# Recognition of a phage-related protein by a nanobody

The target was a phage-related protein from Xanthomonadaceae. Its site combined a strand near the N-terminus, one face of a helix and neighboring loop and strand residues.

Target sequence: MPMTAQKVVAFRLTDAAAKRLMSKIADNSANVIFTEHAVKQMKKRKITRTQVIDCLKKGRIVESPFLDRYGMWKVTVERYSCGETIGCGVAIDNSRIRNIVITAFRASRS

Starting nanobody: QVQLVESGGGLVQAGGSLRLSCAASERTSSIANMGWFRQAPGKEREFVAAINLYIESTDYADSVKGRFTISRDNNKNTISLQMNSLKPEDTAVYYCAALSSLKLDIYEEDFEHWGQGTQVTVSS

The nanobody's CDR3 paired backbone to backbone with the target's V8, V9 and F11, while CDR2 covered V9, F11 and helix residues A17, R20, L21 and K24. Numbering is sequential along each chain, not by antibody convention, and all substitutions were in the nanobody. All structures and binding effects were estimated computationally and would require experimental testing. Each candidate was compared with the incumbent, the best design so far.

## 1. L104Y + E108M

L104 lay against the target's F11, L13, L21 and N94, while E108 grazed V8. With tyrosine and methionine in their places, the candidate underperformed in silico. Y104 reached W73 and hydrogen-bonded to N94 but left L13 and L21, possibly a poor trade of hydrophobic packing. M108 stayed peripheral.

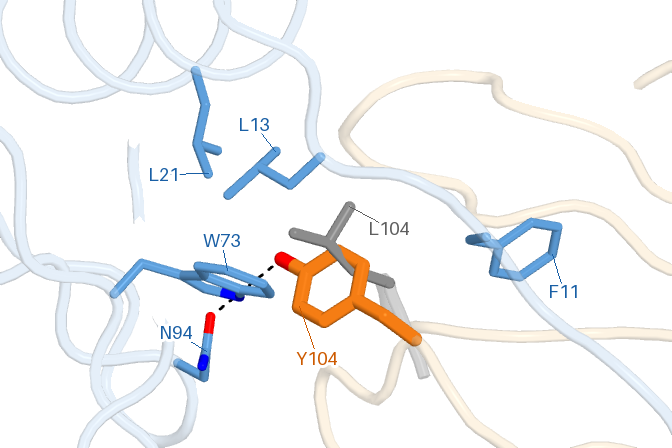
L104Y, with the old side chain gray, the new orange, and target residues F11, L13, L21, W73 and N94 blue. Dashes in these pictures mark polar contacts in a single prediction; the text follows the consensus of the predictions, so the two can differ.

## 2. A50G + I106V

This candidate trimmed two side chains resting on the target's V9. Predicted binding was reduced. V106 retained the backbone pairing and V9 contact, but G50 lost V9, and binder I55 lost target L21. Thinner nonpolar coverage may have been responsible.

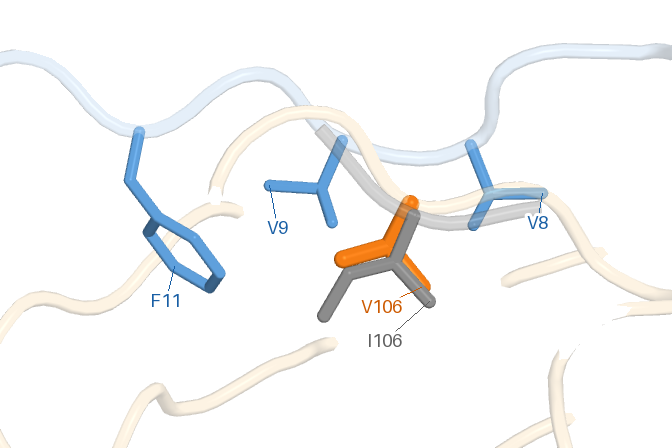
I106V beside target V8, V9 and F11.

## 3. I55P + Y107N

I55 touched the target helix at A17, R20 and L21, and Y107 lay along A5, Q6 and K7. The candidate came out far behind in the prediction, with no reliable binding mode. Removing substantial packing from two separate patches was a plausible cause.

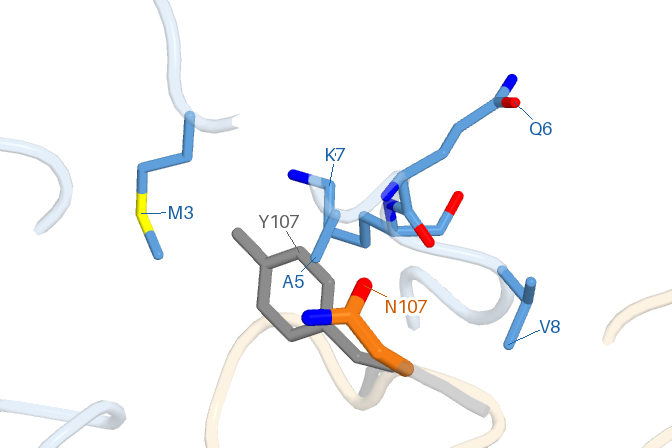
Y107N overlaid on the incumbent's pose, near target A5, Q6 and K7.

## 4. D59Y + L104V

D59 contacted the target's V9 and F11 and hydrogen-bonded to the A10 backbone; L104 reached F11, L13, L21 and N94. The pair was favored by the calculation and became the incumbent. Y59 gave up the hydrogen bond but covered V9, A10 and F11. V104 lost L13 and L21, kept its backbone bond to F11 and added one to N94. An aromatic ring probably suited this nonpolar stretch better than a carboxylate, although neither substitution was tested alone.

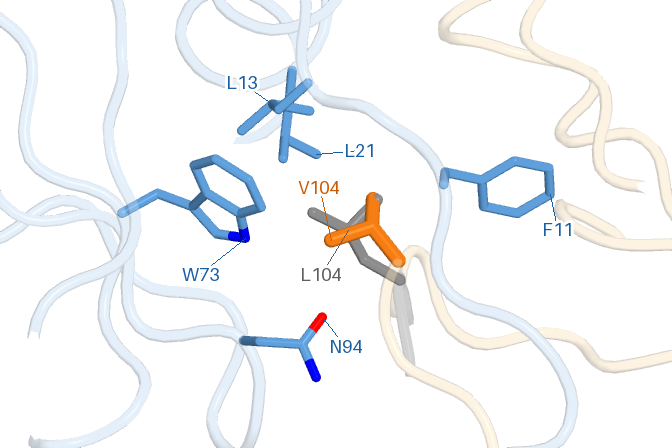
L104V among target F11, L13, L21 and N94.

## 5. Y54P + E56Q

Y54 leaned on the target's K24, and E56 formed a salt bridge with R20. Predicted binding was improved, and both substitutions were carried forward. P54 only brushed the helix, Q56 touched R20 without the charge pairing, and binder D105 lost a backbone hydrogen bond to N94. These contacts did not explain the gain.

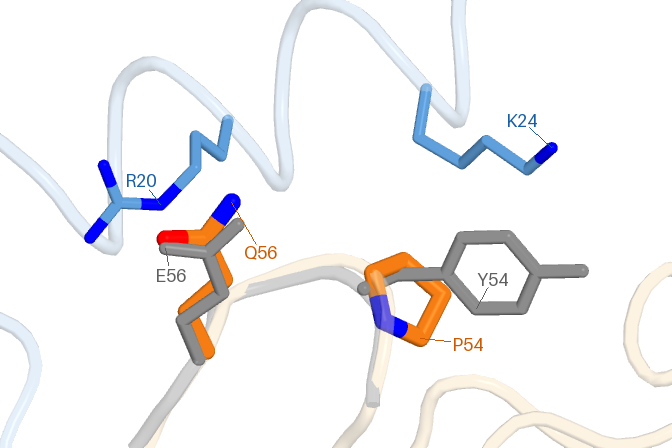
Y54P + E56Q beside target R20 and K24.

## 6. S57T + I106N

S57 touched the target's F11, while I106 paired with the strand and covered V9. The candidate was strongly disfavored by the calculation and could not be placed reliably. A polar amide may have been a poor neighbor for V9.

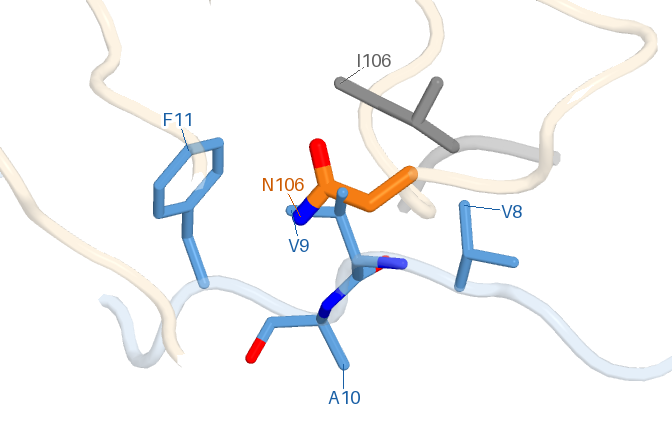
I106N on the incumbent's pose, near target V8, V9 and F11.

## 7. K103N + V104K

K103 skimmed the target's F11, N94 and I97; V104 sat against F11 and N94. Predicted binding was greatly reduced, and the geometry became uncertain. Moving lysine into a largely hydrophobic position probably carried a desolvation cost.

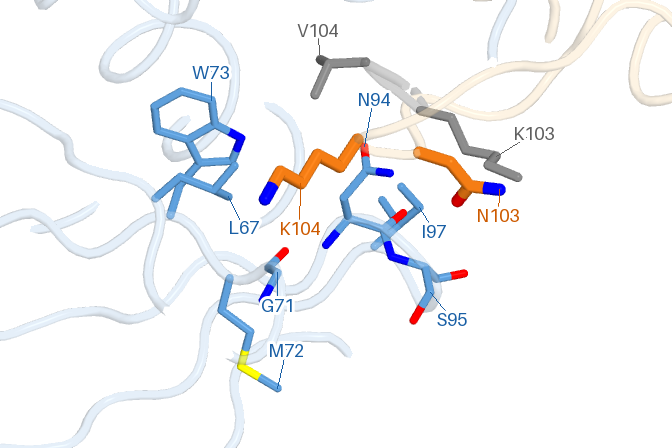
K103N + V104K on the incumbent's pose, near target W73, N94 and I97.

## 8. I55F + S57A

I55 met the target's A17, R20 and L21, with a backbone hydrogen bond to R20, and S57 bordered F11. The candidate underperformed badly in silico, yielding no dependable complex. Phenylalanine may have crowded the helix, or the serine hydroxyl may have mattered.

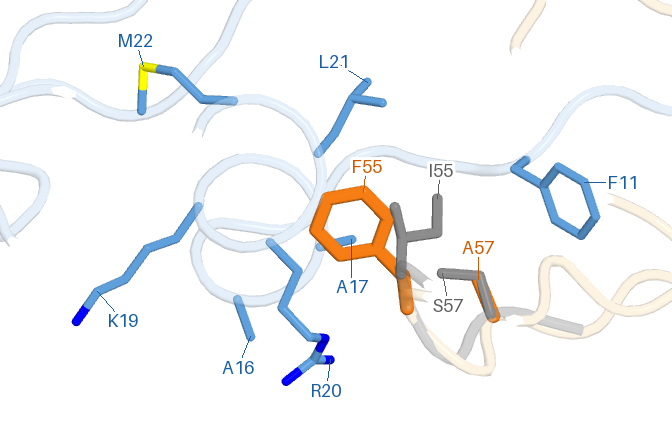
I55F + S57A on the incumbent's pose, near target F11, A17, R20 and L21.

## 9. I55K + I106S

These isoleucines contacted the target's helix and V9, respectively. Their replacement came out far behind in the prediction, without a credible orientation. Both hydrophobic contacts were presumably weakened, and lysine would have brought positive charge near R20.

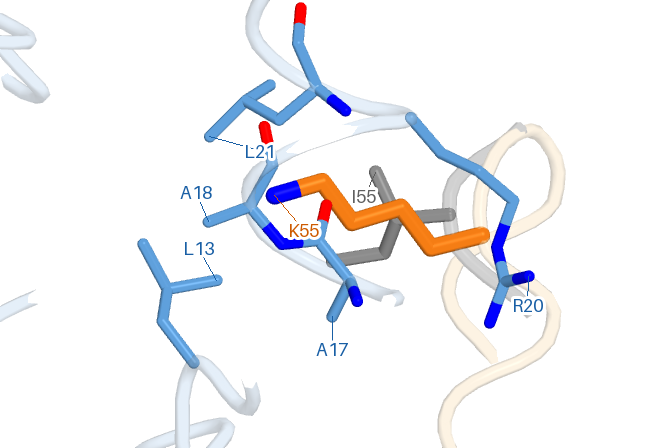
I55K on the incumbent's pose, near target A17, R20 and L21.

## 10. V104L + D105E

V104 touched the target's F11 and N94, and D105 rested on K7. Predicted binding was essentially unchanged, so the incumbent stayed. L104 regained L13 and L21, and E105 formed a salt bridge with K7, but binder E108 lost its packing against V8. Gains and costs may have canceled.

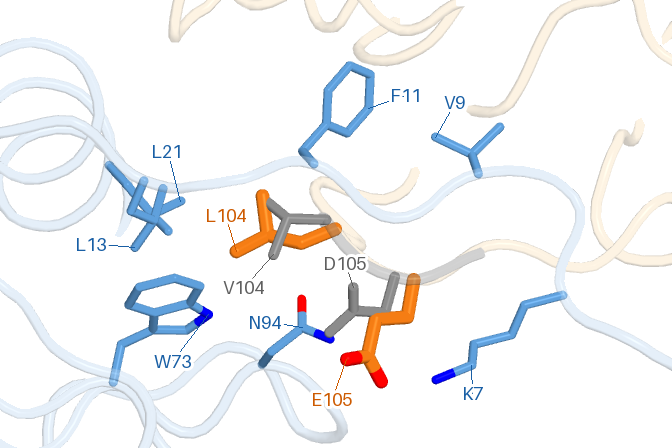
V104L + D105E with target K7, F11, L13, L21 and N94.

## 11. A50I + D105A

A50 adjoined the target's V9, and D105 its K7. The calculation strongly disfavored the pair and gave no trustworthy arrangement. Isoleucine might have overfilled a small space, while alanine removed a charge complementary to K7.

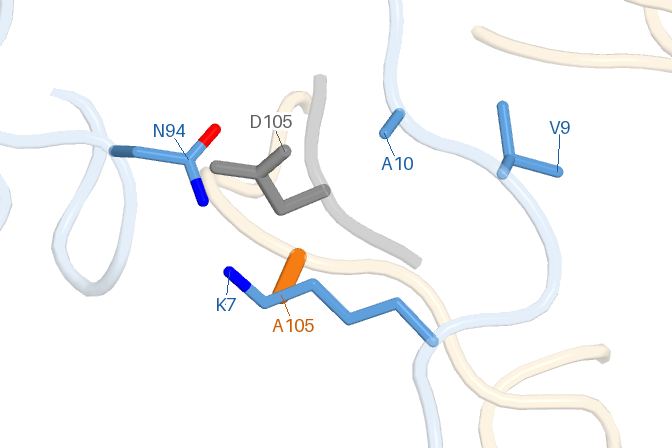
D105A on the incumbent's pose, near target K7 and N94.

## 12. I55L + V104E

I55 lay on the target helix, and V104 against F11 and N94. Predicted binding was sharply reduced, leaving the contacts unresolved. Burying a carboxylate was a likely penalty, though the altered branching at 55 could have contributed.

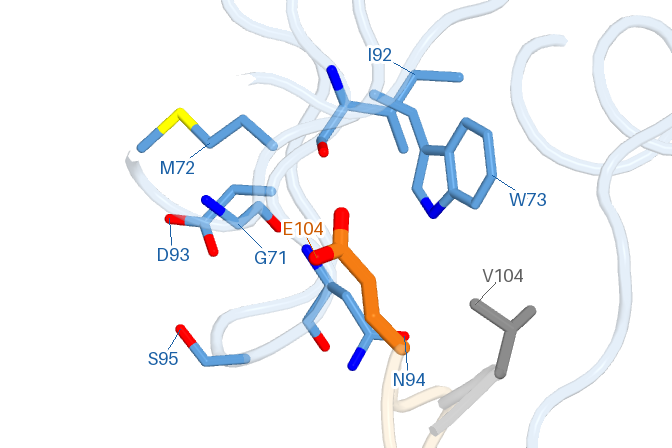
V104E on the incumbent's pose, near target W73 and N94.

## 13. Y59D + D105S

Y59 covered the target's V9, A10 and F11, while D105 touched K7. This candidate underperformed by a wide margin in silico, and its placement was doubtful. It presumably sacrificed both aromatic packing and attraction to K7.

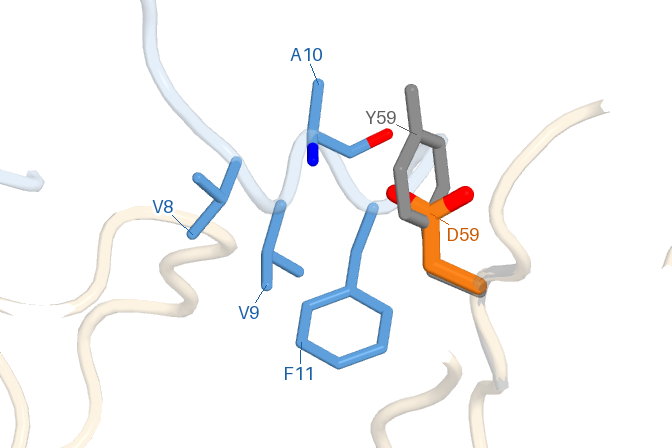
Y59D on the incumbent's pose, near target V9, A10 and F11.

## 14. I55F + Y59F

Phenylalanine replaced both I55, on the target helix, and Y59, over V9 to F11. The result was heavily disfavored by the calculation, with no convincing complex. I55F, shared with candidate 8, was the likelier culprit, but a role for the tyrosine hydroxyl remained possible.

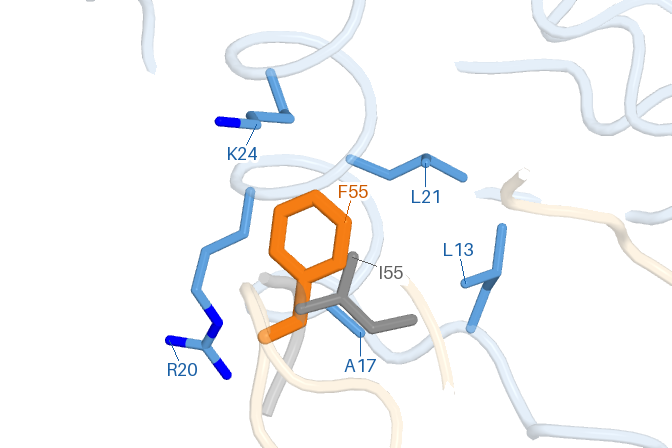
I55F on the incumbent's pose, near target A17, R20 and L21.

## 15. S57D + I106S

S57 bordered the target's F11, and I106 covered V9. The candidate came out far behind in the prediction and lacked a well-defined binding mode. A charge beside F11 and a small polar group over V9 probably matched this nonpolar surface poorly.

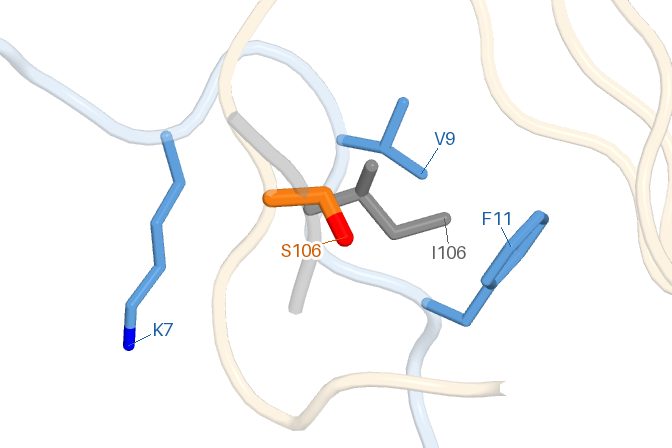
I106S on the incumbent's pose, near target K7, V9 and F11.

## 16. S57R + Y59R

Both original residues touched the target's F11, with Y59 extending over V9 and A10. Predicted binding was severely reduced, and no reliable structure emerged. Two bulky cations likely suited neither the hydrophobic patch nor the nearby target R12.

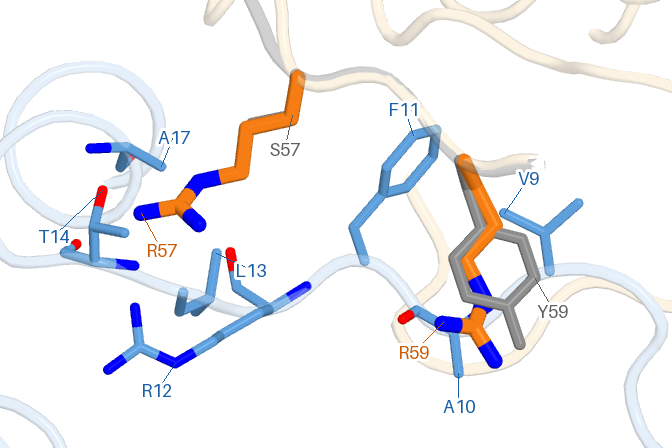
S57R + Y59R on the incumbent's pose, near target V9, F11 and R12.

## 17. V104L + E108L

V104 contacted the target's F11 and N94, and E108 rested against V8. The candidate outperformed the incumbent in silico and replaced it. L104 recovered L13 and L21, binder D105 gained a hydrogen bond to N94, and L108 only grazed Q6 and V8. Because V104L had brought no net gain alongside D105E, its partner substitution apparently mattered; removing a charge near V8 may have helped.

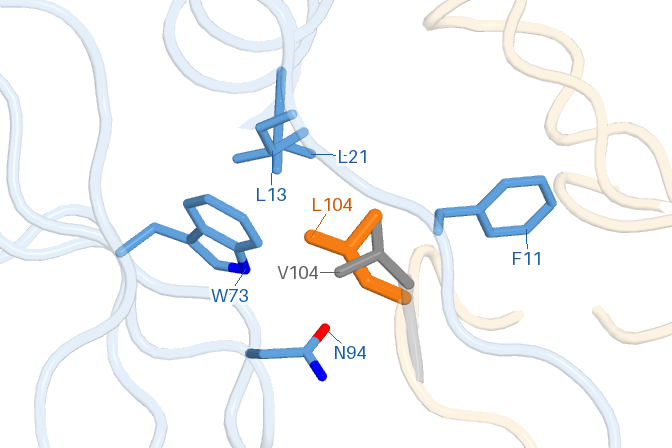
V104L among target F11, L13, L21 and N94.

## What the predictions favored

Candidate 17 was the best design, far ahead of the start in predicted binding, with a confidently modelled interface. It carried Y54P + E56Q + D59Y + E108L, position 104 having returned to leucine.

Final nanobody: QVQLVESGGGLVQAGGSLRLSCAASERTSSIANMGWFRQAPGKEREFVAAINLPIQSTYYADSVKGRFTISRDNNKNTISLQMNSLKPEDTAVYYCAALSSLKLDIYLEDFEHWGQGTQVTVSS

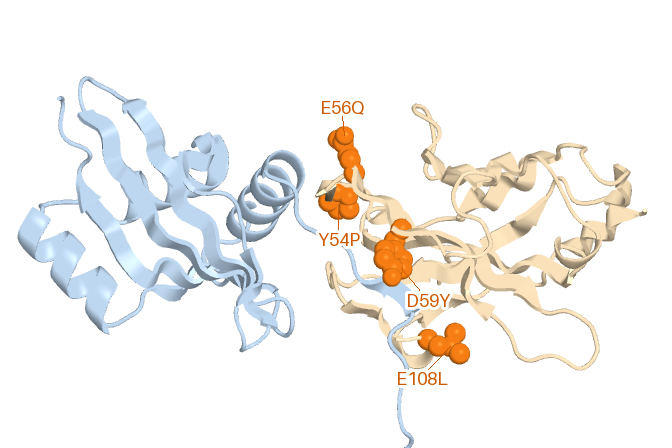
The final complex, with the target pale blue, the nanobody pale orange and side chains differing from the start as orange spheres.

The predictions favored backbone pairing surrounded by well-fitted nonpolar side chains. Binder positions 104 and 106 supplied the pairing, with leucine or valine at 104 against the target's F11 and isoleucine at 106 over V9. Tyrosine at 59 covered the same stretch, and isoleucine at 55 fitted the helix. Small residues at 50 and 57, framework F37 and F47 against target V8, and L102 against target L21 and I97 filled out the interface. Near the target's K7, the preferred designs kept an acid at 105 and tyrosine at 107, whereas the salt bridge to R20 was dispensable.

Candidates fared poorly in the calculation when they introduced charge at 57 or 104, put polar residues at 106, replaced I55, resized A50 or removed the acid at 105. Since substitutions always came in pairs, these preferences for individual positions remained inferences.